The binder covers a surface of helices, strands and loops on a nucleotidyltransferase domain protein from Bacillota, where hydrophobic side chains lie among acidic and basic ones.

The target's sequence is: MRKIISSRIDKAIKEFCELLKQQLGGKLLATRLFGSVARGTATPESDIDILVVVKNEDKLTREIVIEAAVDINLKYDVVISPIIMSAARYSGPLFQETFFYKSIQEEGIPL

The starting design, a helical minibinder of 76 residues, is: HPSPTTLETAKERFDRREEEIRNGYIKELSEIIAKYPDLQAVERLIKESYEKGQIIEEEYLGLMEALEEAAIAAAQ

In silico complex, binder last:
């Protein structure tokens, strides 16, 4: 049971990231897994938390990411929960003082 | 492809989650500001971050309010 769920999660993450690369191209700067799945403490009810760092947080980029997540969630029966963030915010000194940024640095897994 | 209604529901959930995260770290930064000794340096950082697009207007306004409160407390 757990092994099958982990395999489904791995396939979902891989396909989600491939879809983002295809549709965003150079606008996609990084993807990082975080949260309970990255920590190895996930339950079947856990979201798959993925930080999506993009060049700009414009409407089209947000729609592409959200639609990709919905498509993959439906296909694999998972809950990918993307957080979209501009490179400007991610690299900003105020954001880098937050626990959220520090947890990404400590437990985030590059995708 | 998801339906327009399904996509709109996802956008609403996404927006709500981003708001919760933003509110959380603004509260965290406000507490850091209250303890920081050089409030003029903090003011410059907040303004520069907004000018550079590193924070949005709502975040800027909240942090500037926290800075004002810290300055009042420091004067007492």
């Amino acid at each position: 049971m757990r092994k099958i769920i982990s395999s489904r999660i791995d396939k979902a993450i891989k396909e989600f990231c491939e879809l983002l690369k295809q549709q965003l191209g150079g606008k996609l700067l990084a993807t990082r897994l975080f949260g309970s799945v990255a920590r190895g403490t996930a339950t079947p009810e856990s979201d798959i938390d993925i930080l999506v760092v993009v060049k700009n947080e414009d409407k089209l980029t947000r729609e592409i990411v959200i639609e990709a997540a919905v498509d993959i969630n439906l296909k694999y029966d998972v809950v990918i929960s993307p957080i979209i963030m501009s490179a400007a915010r991610y690299s900003g000194p105020l954001f880098q003082e937050t626990f959220f940024y520090k947890s990404i640095q400590e437990e985030g897994i590059p995708l | 492809h998801p339906s327009p209604t399904t996509l709109e529901t996802a956008k609403e959930r996404f927006d709500r989650r981003e708001e919760e995260i933003r509110n959380g770290y603004i509260k965290e930064l406000s507490e850091i500001i209250a303890k920081y000794p050089d409030l003029q340096a903090v003011e410059r950082l907040i303004k520069e971050s907004y000018e550079k697009g590193q924070i949005i207007e709502e975040e800027y306004l909240g942090l500037m309010e926290a800075l004002e409160e810290a300055a009042i407390a420091a004067a007492q």

All structures and binding effects described here are computed, and only experiments could confirm them. Each candidate edits the parent sequence, meaning the best binder so far.

Does F14->E strengthen or weaken the complex? F14, in the binder's first helix, rests against target R62, I66, P82 and I84.

It is predicted to do neither, so the parent stays. E14 touches target I66, I83 and I84 and hydrogen-bonds to the I84 backbone, which may make up for the lost ring.

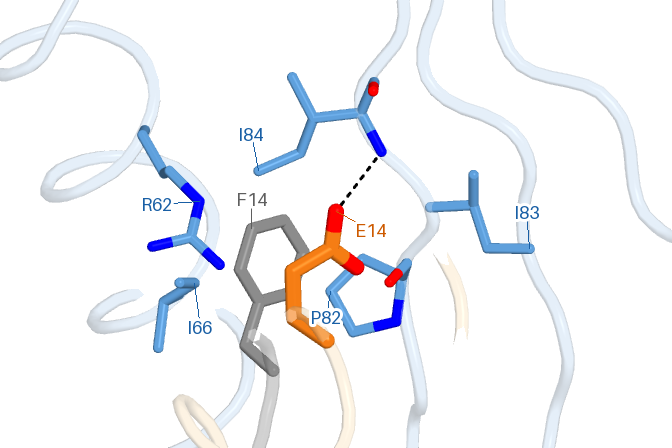
F14->E is shown with the old side chain gray, the new one orange, and target R62, I66, P82, I83 and I84 blue. Each close-up shows one of several predicted models, with close polar atoms joined by dashes; a bond that most other predictions lack is treated as absent in the text.

Would swapping the parent sequence for A10->F/E18->I improve the binder? In the first helix, A10 grazes target I66 and V70, while E18 forms a salt bridge with target R62.

No, the prediction is a setback, and the pair is dropped. F10 reaches target V70, but I18 cannot form the bridge, and binder R17 loses its hydrogen bond to the target S81 backbone. Either edit could be responsible.

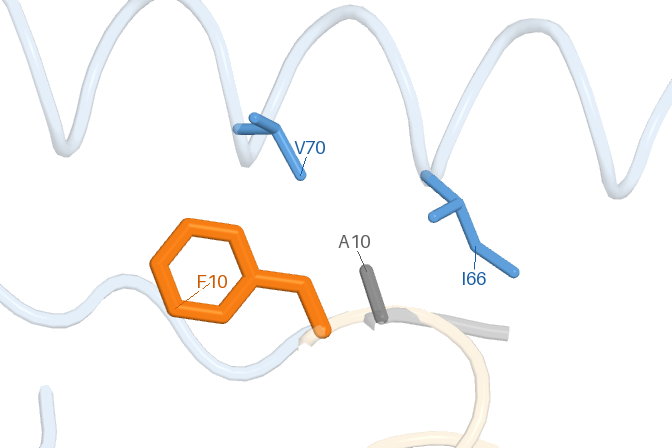
A10->F is shown beside target I66 and V70.

How does H1->Y change binding? H1, in the binder's opening loop, hydrogen-bonds to target E67.

It leaves predicted binding as is and is not kept. Y1 finds no lasting partner, suggesting that this terminal hydrogen bond contributes little.

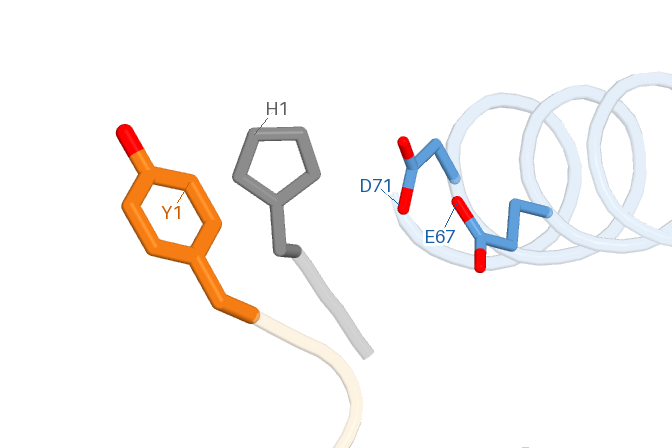
H1->Y is shown with target E67 and D71.

Is the complex stronger or weaker with E18->Y/E59->W? Binder E18 pairs with target R62, and E59, in the binder's third helix, pairs with target R89.

It is predicted to be far weaker, and the parent stands. The binder can no longer be placed reliably, so its new contacts are unknown. Trading two salt bridges for bulky rings plausibly spoils both charge pairing and fit.

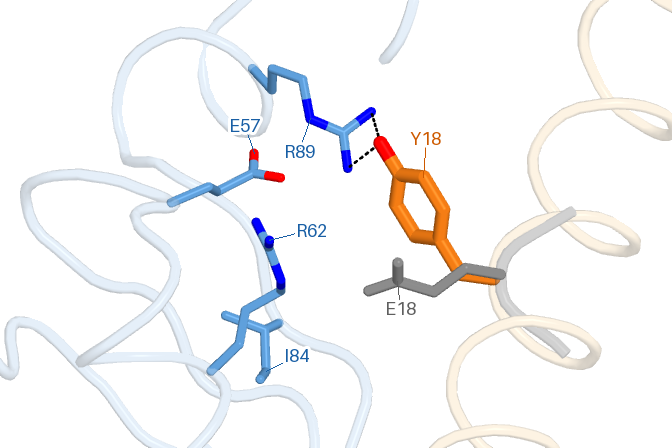
E18->Y is shown among target E57, R62, I84 and R89.

Would F14->Q improve on the parent sequence? It replaces the ring lying against target R62, I66, P82 and I84 with a neutral amide.

No, it is modelled as a lateral change, and F14 stays. Q14 touches target I66 and hydrogen-bonds to the target P82 backbone. As with glutamate, a polar contact may offset the lost hydrophobic surface.

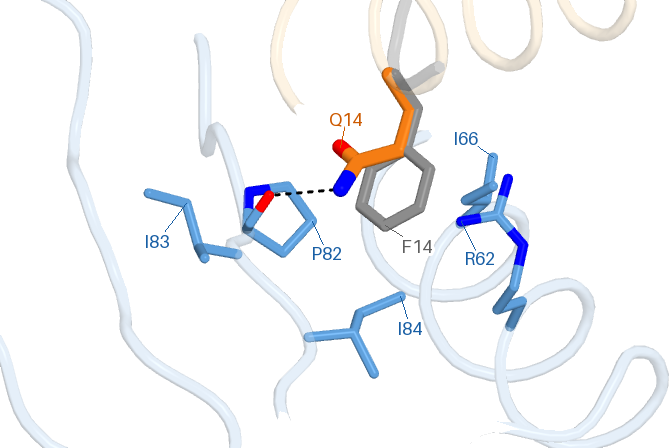
F14->Q is shown with target R62, I66, P82, I83 and I84.

What does R17->N/Q54->D do to binding? R17, in the first helix, forms a salt bridge with target D49, hydrogen-bonds to the target S81 backbone and lies along target I83. Q54, in a binder loop, touches target A88 and G92.

It sharply erodes predicted binding and is discarded. No dependable bound arrangement emerges. Asparagine is probably too short to replace arginine and lacks its charge, though the new acid at 54 may share the blame.

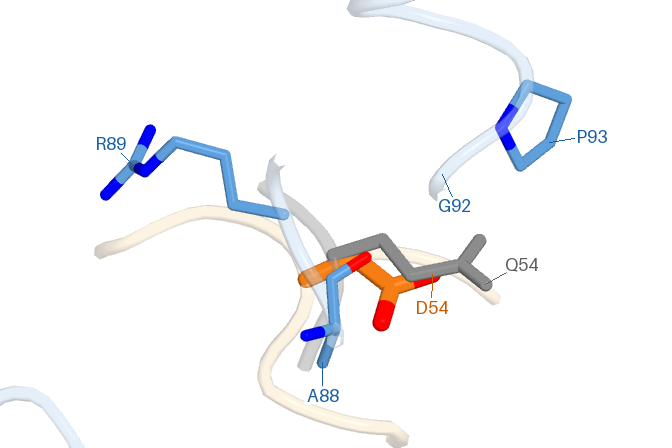
Q54->D is shown near target A88, R89, G92 and P93.

Does R13->L/E59->G tighten or loosen the complex? Both old residues form salt bridges, R13 in the first helix with target D47 and E59 with target R89.

Neither, by the computed result, so the parent is unchanged. The new residues make no steady contact, and binder L45 and I55 let go of target P93 and L94, respectively. Both bridges appear dispensable here.

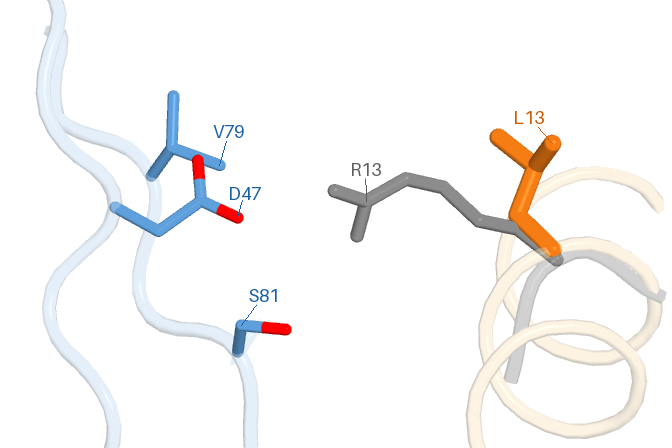
R13->L is shown beside target D47, V79 and S81.

Would exchanging the parent sequence for K11->R give a better binder? K11, in the first helix, forms a salt bridge with target E63 and leans on target I66.

Yes, an improvement is predicted, and this candidate becomes the parent. R11 keeps both contacts, while binder I56 now meets target R89. Arginine's broad charged group may pair more favorably with the glutamate, although the local contacts do not establish why it does better.

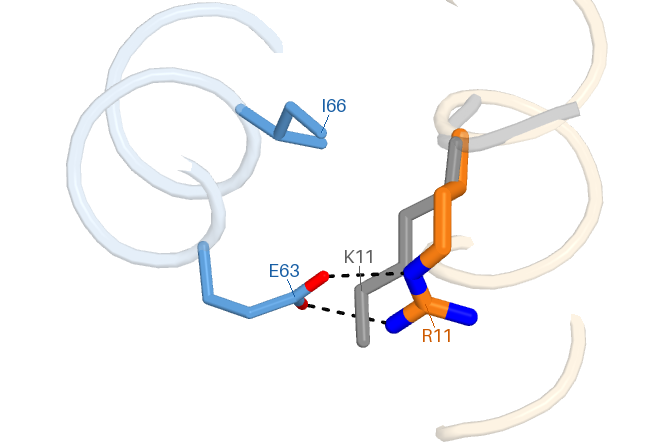
K11->R is shown with target E63 and I66.

How is binding affected by R13->E/E59->L? Binder R13 pairs with target D47 and now also hydrogen-bonds to target S81, while binder E59 pairs with target R89.

Predicted binding erodes, so neither edit is kept. Both positions lose their partners, and binder E18 switches from target R62 to R89. Since removing both bridges is tolerated in an earlier candidate, repulsion between E13 and target D47 is a plausible cause, though L59 may contribute.

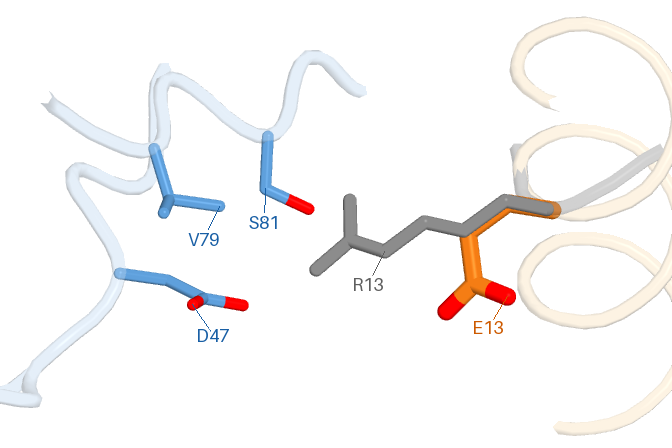
R13->E is shown beside target D47, V79 and S81.

Does E28->Y/L29->V strengthen or weaken the complex? Further along the first helix, E28 touches target T98 and F99 and hydrogen-bonds to the F99 backbone, while L29 sits against target L94 and T98.

It weakens the modelled complex and is set aside. Y28 lies against target L94 and E97 instead, V29 only brushes target L94, and binder E18 again trades target R62 for R89. The lost backbone bond and the shorter hydrophobic side chain may both matter.

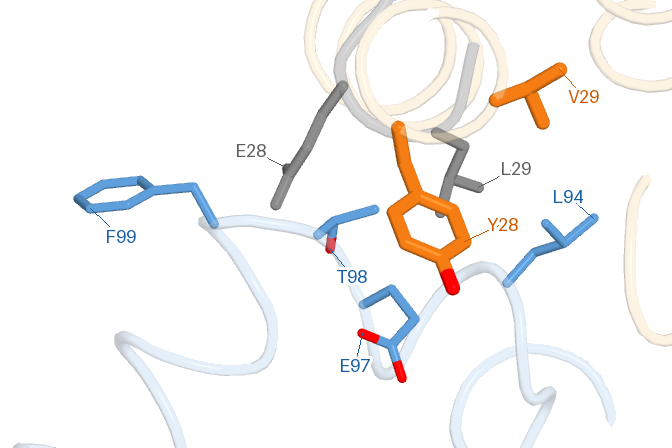
E28->Y/L29->V is shown with target L94, E97, T98 and F99.

Would F14->V/I56->T be an upgrade on the parent sequence? In this parent, F14 contacts target I66, A69 and P82, and I56, in a binder loop, rests on target R89.

No, it is a predicted setback, and the parent stays. V14 still reaches target I66 and P82, but T56 scarcely meets target R89, and binder P2 and L7 lose contacts as A10 and R11 gain others. The smaller side chains may seat the binder less well.

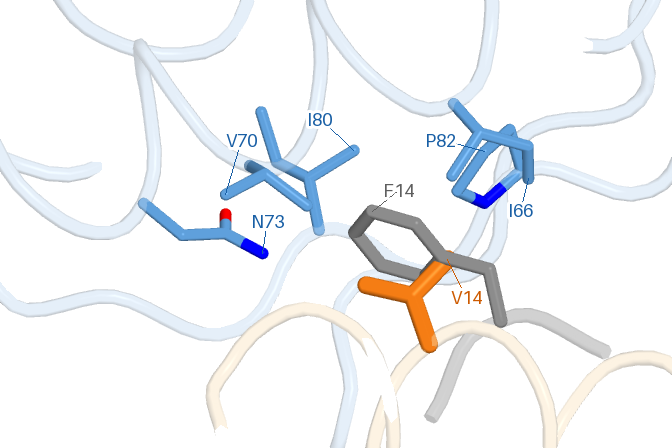
F14->V is shown near target I66, V70, N73, I80 and P82, with the old binder laid onto the new pose.

What effect does A10->V have on binding? Binder A10 only skims target I66 and V70.

It reduces predicted binding, so alanine stays. V10 presses against target V70, while binder I56 loses target R89. Phenylalanine here also reaches V70 in a poorer candidate, which suggests that extra bulk at this position disturbs the fit elsewhere.

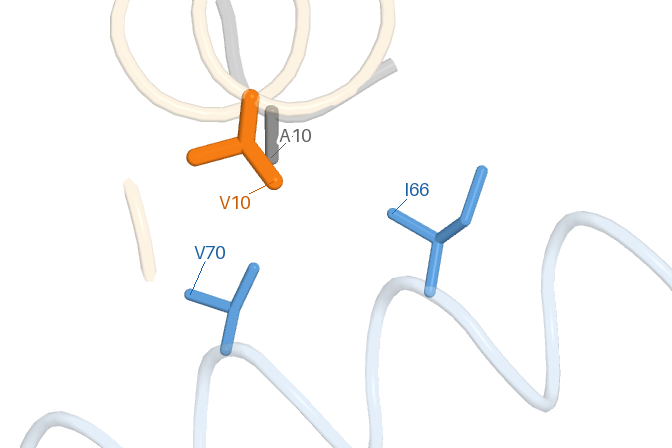
A10->V is shown beside target I66 and V70.

Does R11->Y/E59->R make the complex stronger or weaker? Binder R11 pairs with target E63 and touches target I66, and binder E59 pairs with target R89.

Far weaker is the prediction, and the candidate is dropped. Its position on the target becomes uncertain. Tyrosine removes a charge pair, and R59 could repel target R89, but the two effects cannot be separated.

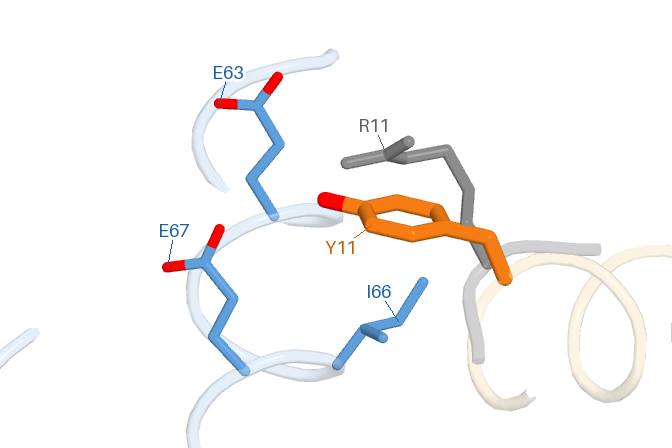
R11->Y is shown with target E63, I66 and E67.

Would replacing the parent sequence with F14->I/I32->M improve the binder? F14 touches target I66, A69 and P82, while I32, further along the same binder helix, has no consistent partner.

Yes, it is a computed improvement, and both edits join K11->R in the parent. I14 retains target I66 and P82, and M32 reaches target E97. Isoleucine may suit the hydrophobic patch, or the longer methionine may extend the interface, but neither edit is tested alone.

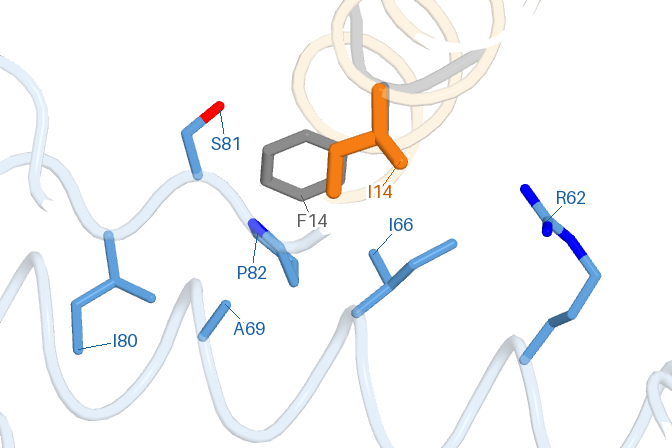
F14->I is shown among target R62, I66, A69, I80, S81 and P82.

How does I46->N/S49->L alter binding? In the binder's second helix, I46 lightly brushes target L94, and S49 brushes target P93 and L94.

It erodes expected binding and is not carried forward. Neither new residue holds a contact, and the binder shifts: its P2 and L7 leave target V70, while its I14 gains target A69 and V70. The edits may disturb how the binder's helices sit together, though the contacts do not settle the cause.

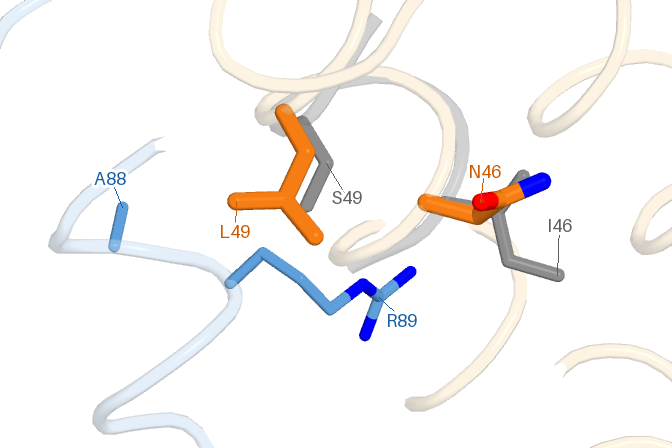
I46->N/S49->L is shown near target A88 and R89, with the old binder laid onto the new pose.

Does A10->S/Y25->S strengthen or weaken the complex? A10 grazes target I66 and V70, while Y25, also in the first helix, hydrogen-bonds to target R89 and lies against target F95 and T98.

It is predicted to do neither, so the parent remains. S10 just reaches target V70, and S25 just reaches target T98. Binder R22 no longer sits close to target R89, and relief of that repulsion may balance the loss of tyrosine's contacts.

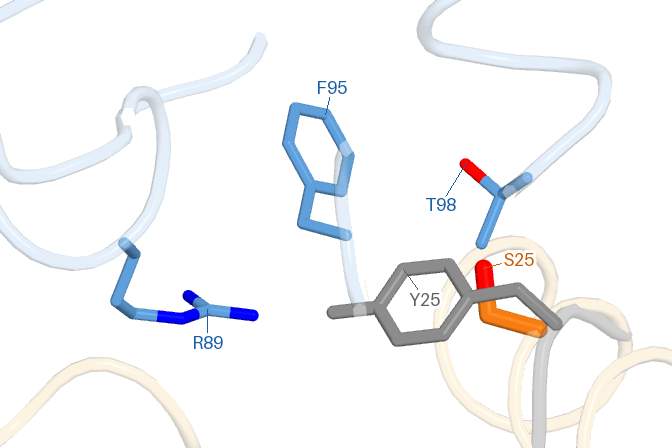
Y25->S is shown with target R89, F95 and T98.

The best design overall carries K11->R/F14->I/I32->M and is predicted to bind far better than the start, with a confidently modelled interface.

Its sequence is: HPSPTTLETARERIDRREEEIRNGYIKELSEMIAKYPDLQAVERLIKESYEKGQIIEEEYLGLMEALEEAAIAAAQ

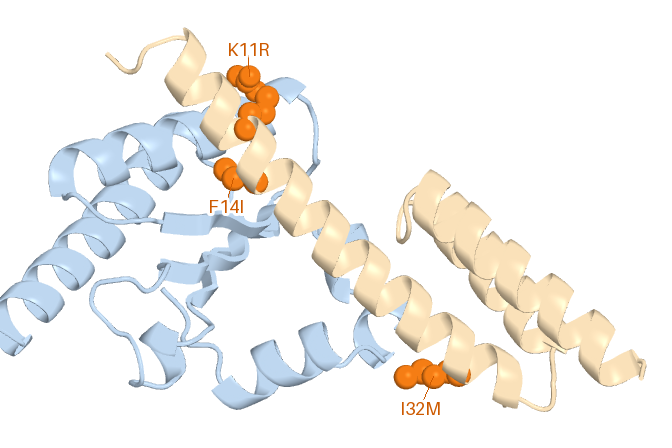
The whole final complex is shown with the target pale blue, the binder pale orange and the side chains changed by K11->R/F14->I/I32->M as orange spheres.

The predictions favor a binder whose first helix carries most of the interface, with complementary charges around a hydrophobic center. Arginine is preferred to lysine at 11, opposite target E63. Binder R17 and E18, facing target D49 and R62, look worth keeping, as do binder E28 and L29 near target T98, although all four are changed only in paired edits. Position 14, over target I66 and P82, tolerates polar side chains that bond to the target backbone, but the favored combination is isoleucine there with methionine at 32.

The predictions also favor a small residue at 10, and show little dependence on the contacts of binder H1, R13, Y25 and E59. That tolerance has limits: candidates with an acid at 13, or with leucine, tryptophan or arginine at 59, all fare worse, though each carries a second edit. The modelled results argue against adding bulk at 10, stripping the charge from 17 or 18, and introducing like charges opposite target D47 or R89.